# Reshaping a minibinder against a Gins51 domain protein

The surface this binder covers is helical, with exposed leucines set among charged glutamate, lysine and arginine side chains. It belongs to a Gins51 C-terminal domain-containing protein from a Candidatus Verstraetearchaeota archaeon, and the sequence shown may be just one domain of that protein.

Target sequence: MTLLNELLNALKAEISSKELQKLPDSLVERIKKTVEELLNTSREAKGLSSELTKAEVERIRTLARELFNVRRDKILRHVAEGIVLDKSLLTEFEAKFYDSLLKIDEERLNDLNALLLVEKVIEDQKRILVRFLKDIPSFVGIDLRTYGPFRAEDVALIPAPNAEALIKHGVAVELKR

The minibinder has 78 residues and meets this surface mainly through its second and third helices.

Starting sequence: DDEIYREFYRFADFINRRIEIASDRDADRLERYIALVELRDALVQLVRLFERFGPDSPEGRDFEQKIREYLRRLRRFA

Structure prediction before any mutation:
Amino acid sequence: MTLLNELLNALKAEISSKELQKLPDSLVERIKKTVEELLNTSREAKGLSSELTKAEVERIRTLARELFNVRRDKILRHVAEGIVLDKSLLTEFEAKFYDSLLKIDEERLNDLNALLLVEKVIEDQKRILVRFLKDIPSFVGIDLRTYGPFRAEDVALIPAPNAEALIKHGVAVELKR
Amino acid sequence: DDEIYREFYRFADFINRRIEIASDRDADRLERYIALVELRDALVQLVRLFERFGPDSPEGRDFEQKIREYLRRLRRFA
């Protein structure tokens, strides 16, 4: 199976699901190695063989960009909706991106709360990891963040007062950390 | 002789159909990517056919011209 076909299969899986998919092992390293080898081959080859090799590189780049753009959209959605993302599904560069997004979004919220003269008591609130039993619409937590919308089986870290209400009403269950 | 030309134009037709799909902005994006991947082997085969005649024969020049056109069109989608 060529790398190009492997990328296509990964892209199919990624587009077909709302959930972040597990990538083939060492995919990023193999993309880098293959592109490097093809570029070296292209420089040594002449005529149509060189052009064919360059075209192969561009197709690999095109599929890889699309794959990681689809995955990027899912990472952004998880951050925006407060849905916990399983970091084991991320490549190293995606994990750095995700961690940076979480930090930037927290700073944004802090800045907004400061503008609204909200006391930072919410920073001390415990958060409870929950799994939703039902689809629920977006809601605003006690920390003034928007959560959701959530589907059944989604997992999220919710401020304890909000999570306790969801659990009490049978909408979610607590997951042990 | 005639069989080689038939084989070339069979691959060329397969490639043209896939380029049409890939360039259709109304087509499903996954179908467009599938088309780009599917034409790869046919393009390799066209280059192999060209290599049998070489660049200085009339047959080779015809094949080269077609292959270069396909490569040019594919760069617009990459």
């Amino acid at each position: 199976m060529t790398l190009l076909n492997e990328l296509l299969n990964a892209l199919k899986a990624e587009i077909s699901s709302k959930e972040l998919q597990k990538l083939p092992d060492s995919l990023v390293e193999r993309i880098k190695k293959t592109v490097e080898e093809l570029l070296n081959t292209s420089r040594e080859a002449k005529g149509l063989s060189s052009e064919l090799t360059k075209a192969e590189v561009e197709r690999i780049r095109t599929l890889a960009r699309e794959l990681f753009n689809v995955r990027r959209d899912k990472i952004l959605r998880h951050v925006a909706e407060g849905i916990v993302l399983d970091k084991s599904l991320l490549t190293e560069f995606e994990a750095k991106f995700y961690d940076s997004l979480l930090k930037i979004d927290e700073e944004r919220l802090n800045d907004l709360n400061a503008l609204l003269l909200v006391e930072k008591v919410i920073e001390d609130q415990k958060r409870i990891l929950v799994r939703f039993l039902k689809d629920i619409p977006s809601f605003v937590g006690i920390d003034l963040r928007t959560y959701g919308p959530f589907r059944a089986e989604d997992v999220a870290l919710i401020p304890a007062p909000n999570a306790e209400a969801l659990i009490k009403h049978g909408v979610a269950v607590e997951l042990k950390r | 002789d005639d069989e080689i030309y038939r084989e070339f134009y069979r691959f060329a037709d397969f490639i043209n159909r896939r380029i049409e799909i890939a360039s259709d902005r109304d087509a499903d994006r996954l179908e467009r990517y599938i088309a780009l991947v599917e034409l790869r082997d046919a393009l390799v085969q066209l280059v192999r056919l060209f290599e049998r005649f070489g660049p200085d024969s009339p047959e080779g020049r015809d094949f080269e011209q077609k292959i270069r056109e396909y490569l040019r069109r594919l760069r617009r989608f990459a």

All structures and changes in binding described here are computed predictions, not measurements. Each variant is made from the parent sequence, meaning the best design so far, and is compared with it.

## Around target L48 and L52

Once V to K at position 47 is introduced into the binder, the predicted interaction with the target weakens. In the parent sequence, this helix 2 valine rests against target L52, a pairing of two nonpolar side chains. Lysine is longer and charged, but the variant cannot be placed reliably on the target, so there are no new contacts to explain the result. V47 stays.

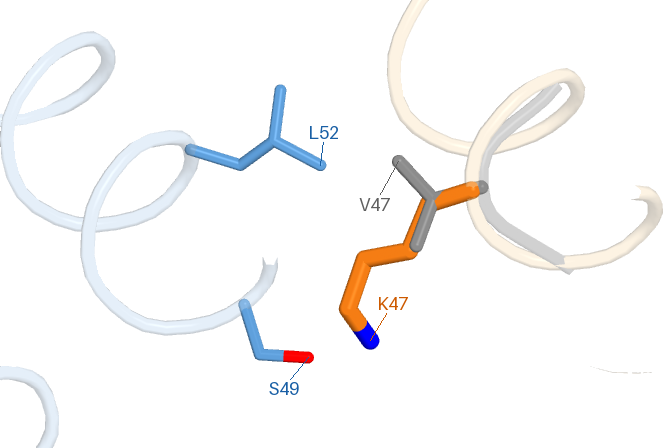
V to K at binder position 47, with the old side chain in gray, the new one in orange, and target S49 and L52 in blue. These views use one predicted model apiece and draw its polar contacts as dashes; the text goes by what most predictions agree on, which may be fewer bonds.

For I to F at position 67, the prediction is far worse binding. Binder I67, on helix 3, lies against target L48, and the phenylalanine variant yields no trustworthy bound arrangement. Both residues are hydrophobic, so the likelier difficulty is the size and shape of the rigid ring. The mutation is dropped.

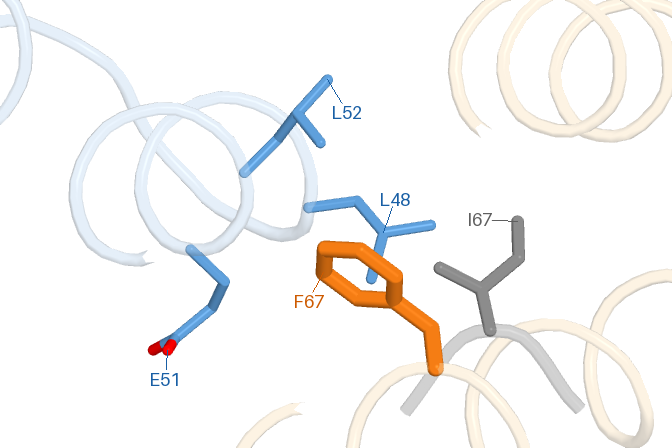
I to F at binder position 67, with target L48, E51 and L52.

The effect of E to D at position 64, judged against the parent sequence, is a large reduction in predicted binding. Binder E64 also touches target L48. Aspartate keeps the charge but is one methylene shorter, which suggests that reach matters here, although the variant's placement is too uncertain to confirm it. E64 is retained.

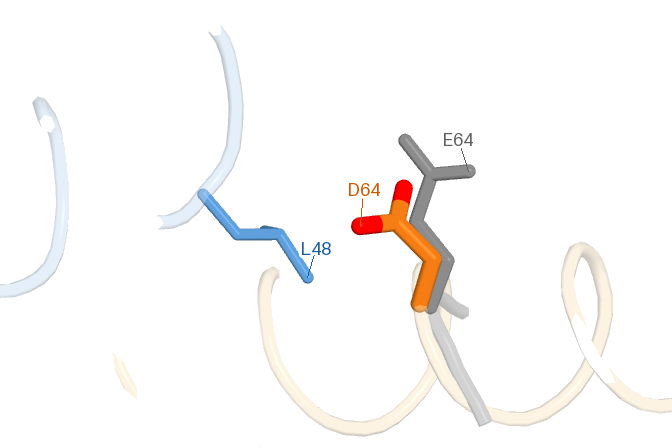
E to D at binder position 64, with the variant laid onto the earlier design's pose beside target L48.

## Near target R59 and E51

Provided R to V at position 40 is present, the binder's hold on the target is expected to tighten. Binder R40 touches target L4 and forms a salt bridge with target E56. Valine gives up the bridge, keeps L4 and meets target R59. Binder L74 also reaches R59, while helix 2 loses contacts with target K12, I15 and T62.

Removing a positive charge near the target's arginine may be worth more than the salt bridge. V40 enters the parent sequence.

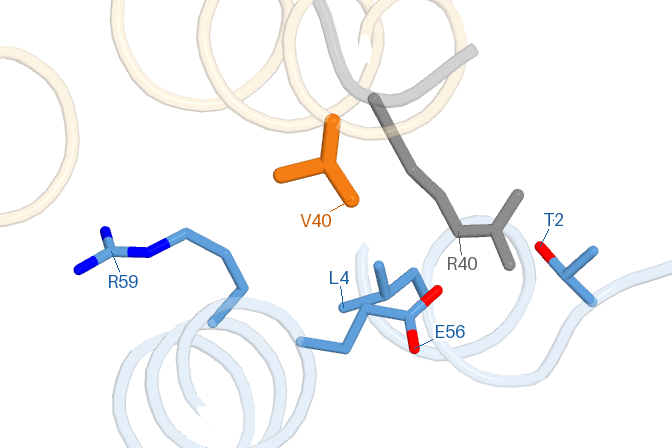
R to V at binder position 40, with target T2, L4, E56 and R59.

Once R to Y at position 68 is introduced, the modelled interaction weakens. Binder R68 lies against target L48 and pairs its charge with target E51. Tyrosine touches both but cannot form the salt bridge, a plausible cause of the decline. Binder V40 also loses target L4, and renewed contacts with target K12 and I15 do not compensate. R68 stays.

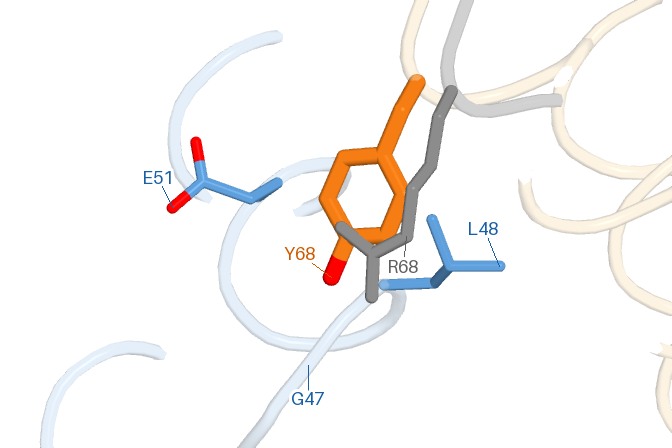
R to Y at binder position 68, with target G47, L48 and E51.

For A to P at position 78, the computed verdict is better binding. Alanine, at the end of the binder's terminal loop, only grazes target R59, whereas proline makes a backbone hydrogen bond to it. Binder L36 also gains contact with R59, and binder V37 with target L4. Proline's ring restricts the backbone and may hold the tail in a useful orientation. P78 is carried forward with V40.

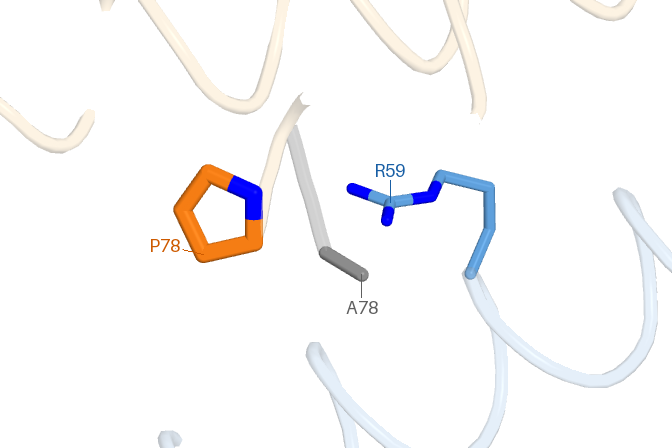
A to P at binder position 78, with target R59.

The effect of F to P at position 77 is a large drop in predicted binding. Binder F77 makes a backbone hydrogen bond to target R59, while proline here has no stable contact with the target. The bond from binder P78 to R59 disappears too, as do those contacts that link binder V37 to target L4 and binder E51 to target S49. A backbone restriction that suits one position probably misdirects the loop at its neighbour. F77 is kept.

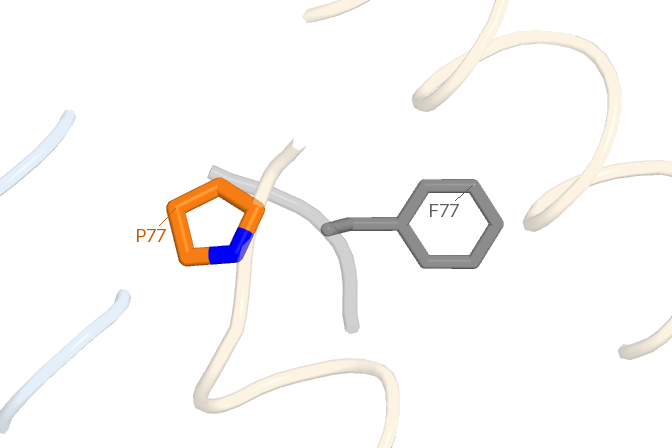
F to P at binder position 77, with no target residue near enough to be drawn.

## The target's exposed leucines and their borders

With E to L at position 64 in place, the binder's hold is predicted to loosen. Leucine touches target L48 just as glutamate does, but binder V37 loses target L4, and binder E51 loses its hydrogen bond to target S49. Since aspartate also falls short, this position may need glutamate's length and polarity together. E64 remains.

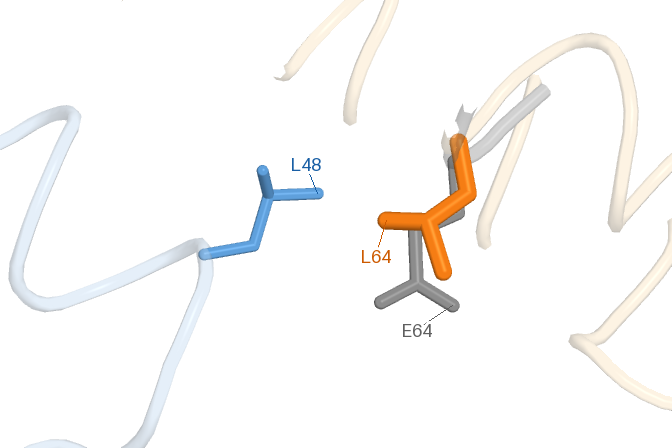
E to L at binder position 64, with target L48.

Once V to I at position 44 is introduced, the predicted interaction persists essentially unaltered. Either side chain sits against target L52. Elsewhere, binder I34 gains target K12 as binder V37 loses target L4. The site seems to have room for an extra carbon without rewarding it, and the parent sequence keeps V44.

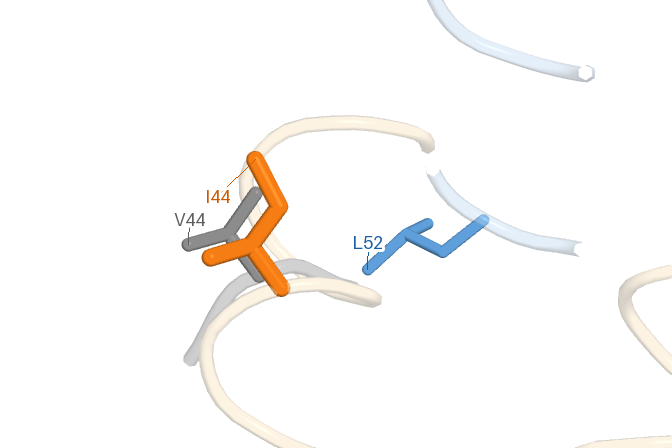
V to I at binder position 44, with target L52.

For L to E at position 30, the prediction is worse binding. Binder L30 touches target L11 and K12, while glutamate keeps only K12. An acid beside a lysine might look attractive, but no salt bridge appears. The mutation probably gives up nonpolar contact for little in return, and it is set aside.

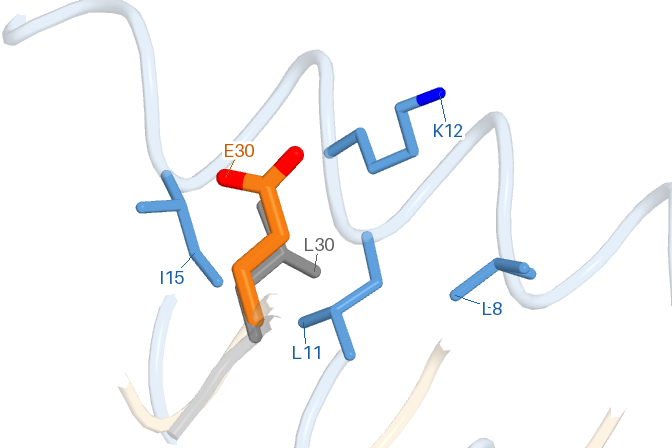
L to E at binder position 30, with target L8, L11, K12 and I15.

The effect of E to Y at position 51 of the binder is roughly neutral for computed binding. The glutamate's hydrogen bond to target S49 gives way to glancing contacts with target K46, L48 and S49. Binder I34 picks up target K12, and binder V37 lets go of target L4. That hydrogen bond thus appears dispensable, but tyrosine offers no clear advantage and is not adopted.

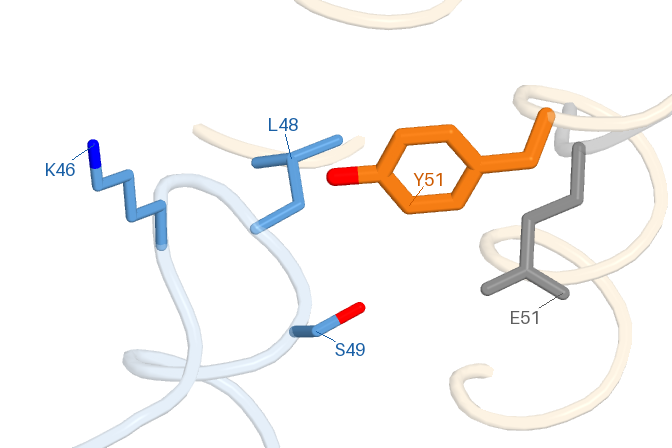
E to Y at binder position 51, with target K46, L48 and S49.

## The middle of the interface

Provided L to D at position 36 is present, the binder's hold is expected to loosen. Binder L36 lies against target R59. Aspartate keeps that contact and adds a salt bridge, but the backbone hydrogen bond from binder P78 to R59 is lost. The new charge may draw the arginine away from the tail, so that one favourable interaction displaces another. L36 stays.

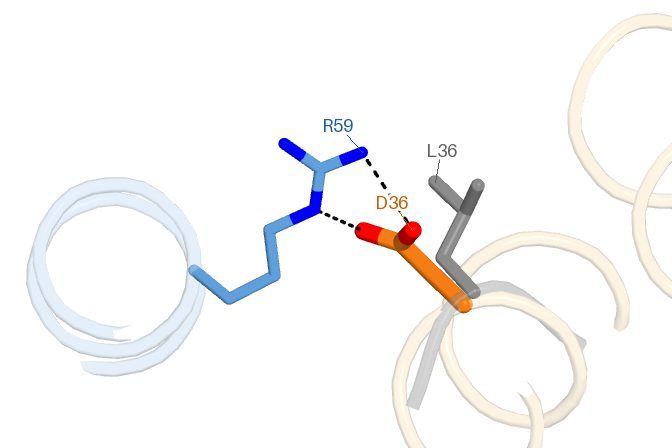
L to D at binder position 36, with target R59.

Once L to G at position 74 is introduced, the modelled interaction weakens sharply. Binder L74 only brushes target A55 and R59. Glycine makes a backbone hydrogen bond to R59, but binder P78 loses its own, and binder E51 loses its bond to target S49. Glycine is flexible and a poor helix former, so it may unsettle the end of helix 3 and the loop beyond. L74 is retained.

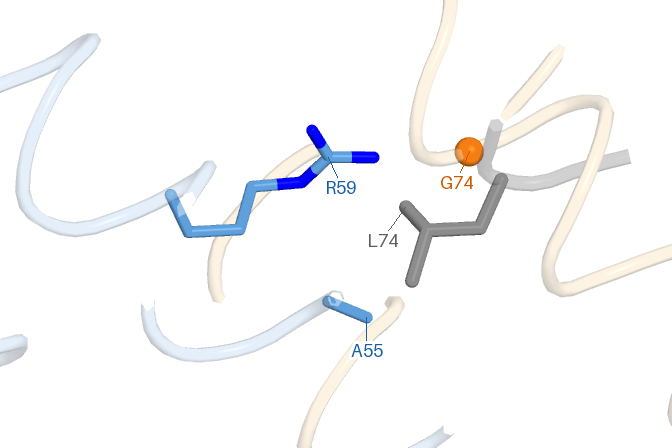
L to G at binder position 74, with target A55 and R59.

For V to L at position 37, the computed verdict is worse binding. Leucine preserves valine's contacts with target L4 and L8 and adds target L63, while binder E51 loses its hydrogen bond to target S49. The local contacts do not explain the decline, though the larger side chain might shift how helix 2 sits. V37 stays.

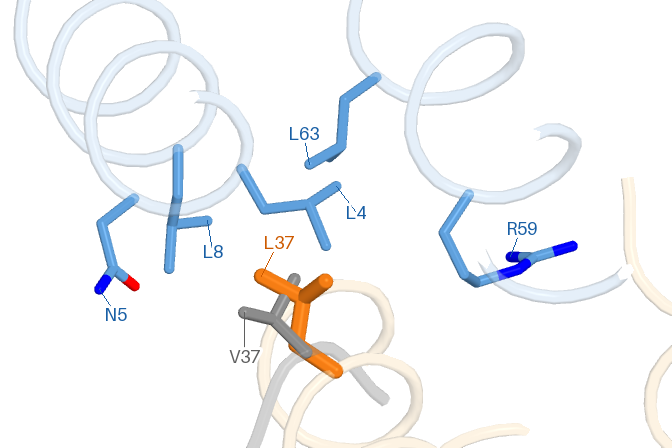
V to L at binder position 37, with target L4, N5, L8, R59 and L63.

## Beside target L52 and N5

The effect of L to I at position 71, judged against the parent sequence, is a large improvement in predicted binding. Both isomers touch target E51 and L52, and the contact changes lie elsewhere. Binder L74 settles against target A55, binder R75 against target K54, and binder I34 against target K12, while binder V40 leaves target R59.

Isoleucine branches closer to the backbone, which may let helix 3 seat more snugly. I71 joins V40 and P78 in the parent sequence.

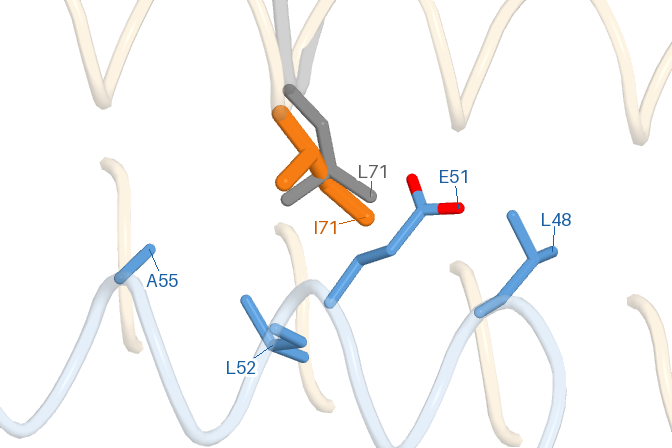
L to I at binder position 71, with target L48, E51, L52 and A55.

With D to E at position 41 in place, the binder's grip is predicted to hold about steady. Both acids form a hydrogen bond to target N5, and target E51 switches its salt bridge from binder R68 to binder R75. This polar contact apparently tolerates either length. The parent sequence keeps D41.

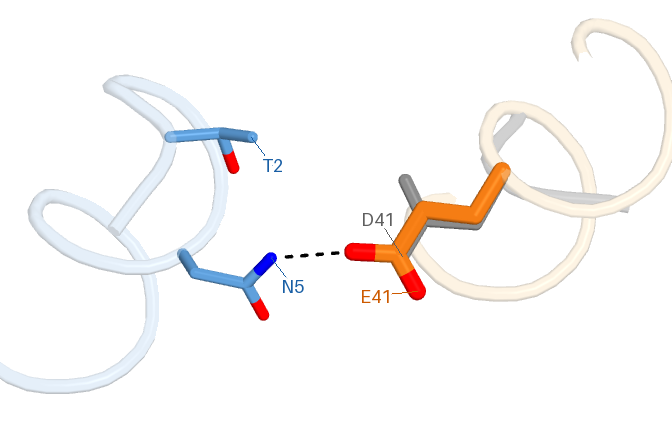
D to E at binder position 41, with target T2 and N5.

Once V to K at position 47 is introduced into the current parent sequence, the predicted interaction stays much the same. Binder V47 now touches target L48 and L52. Lysine keeps both and adds a hydrogen bond to target S49, which binder E51 gives up. Target E51 again trades binder R68 for R75 as its salt bridge partner.

The same mutation lowers predicted binding in the starting design, so its cost seems to depend on the rest of the binder. Perhaps a better seated interface lets lysine lay its carbon chain along the leucines and turn its amine toward the serine. V47 is kept.

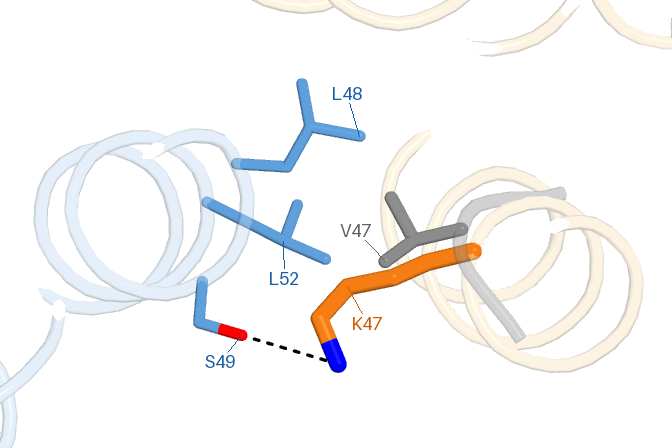
V to K at binder position 47, with target L48, S49 and L52.

## The interface as a whole

The best design combines R to V at position 40, L to I at position 71 and A to P at position 78. It is predicted to bind far better than the starting design, and its interface is modelled with confidence.

Final sequence: DDEIYREFYRFADFINRRIEIASDRDADRLERYIALVELVDALVQLVRLFERFGPDSPEGRDFEQKIREYIRRLRRFP

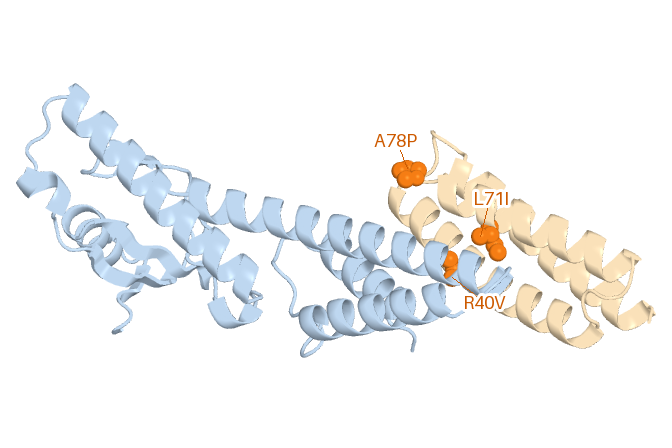
The whole final complex, with the target in pale blue, the binder in pale orange, and the changed side chains V40, I71 and P78 as orange spheres.

The predictions favor a binder that covers the target's two nonpolar patches with well-fitted side chains. Binder L30, Y33, I34, V37 and V40 cover the patch around target L4, L8 and L11. Binder L43, V44, V47, F50, I67 and I71 surround target L48 and L52. Shape appears to count for more than bulk: valine is preferred at 37 and 40, and isoleucine at 67 and 71, while 44 accepts either.

Around target R59, the predictions favor uncharged binder residues, with leucine at 36 and 74 and backbone hydrogen bonds from F77 and P78. Charge has its place elsewhere. Binder E64 is preferred beside target L48, and binder R68 pairs with target E51. Binder R29 and R75 form salt bridges with target E66 and E58, although no variant tests them. Binder positions 41 and 51 tolerate the replacements tried.

The changes to avoid, on these predictions, are an acid at binder position 30 or 36, added bulk at 37 or 67, a shorter or nonpolar residue at 64, loss of the positive charge at 68, glycine at 74 and proline at 77.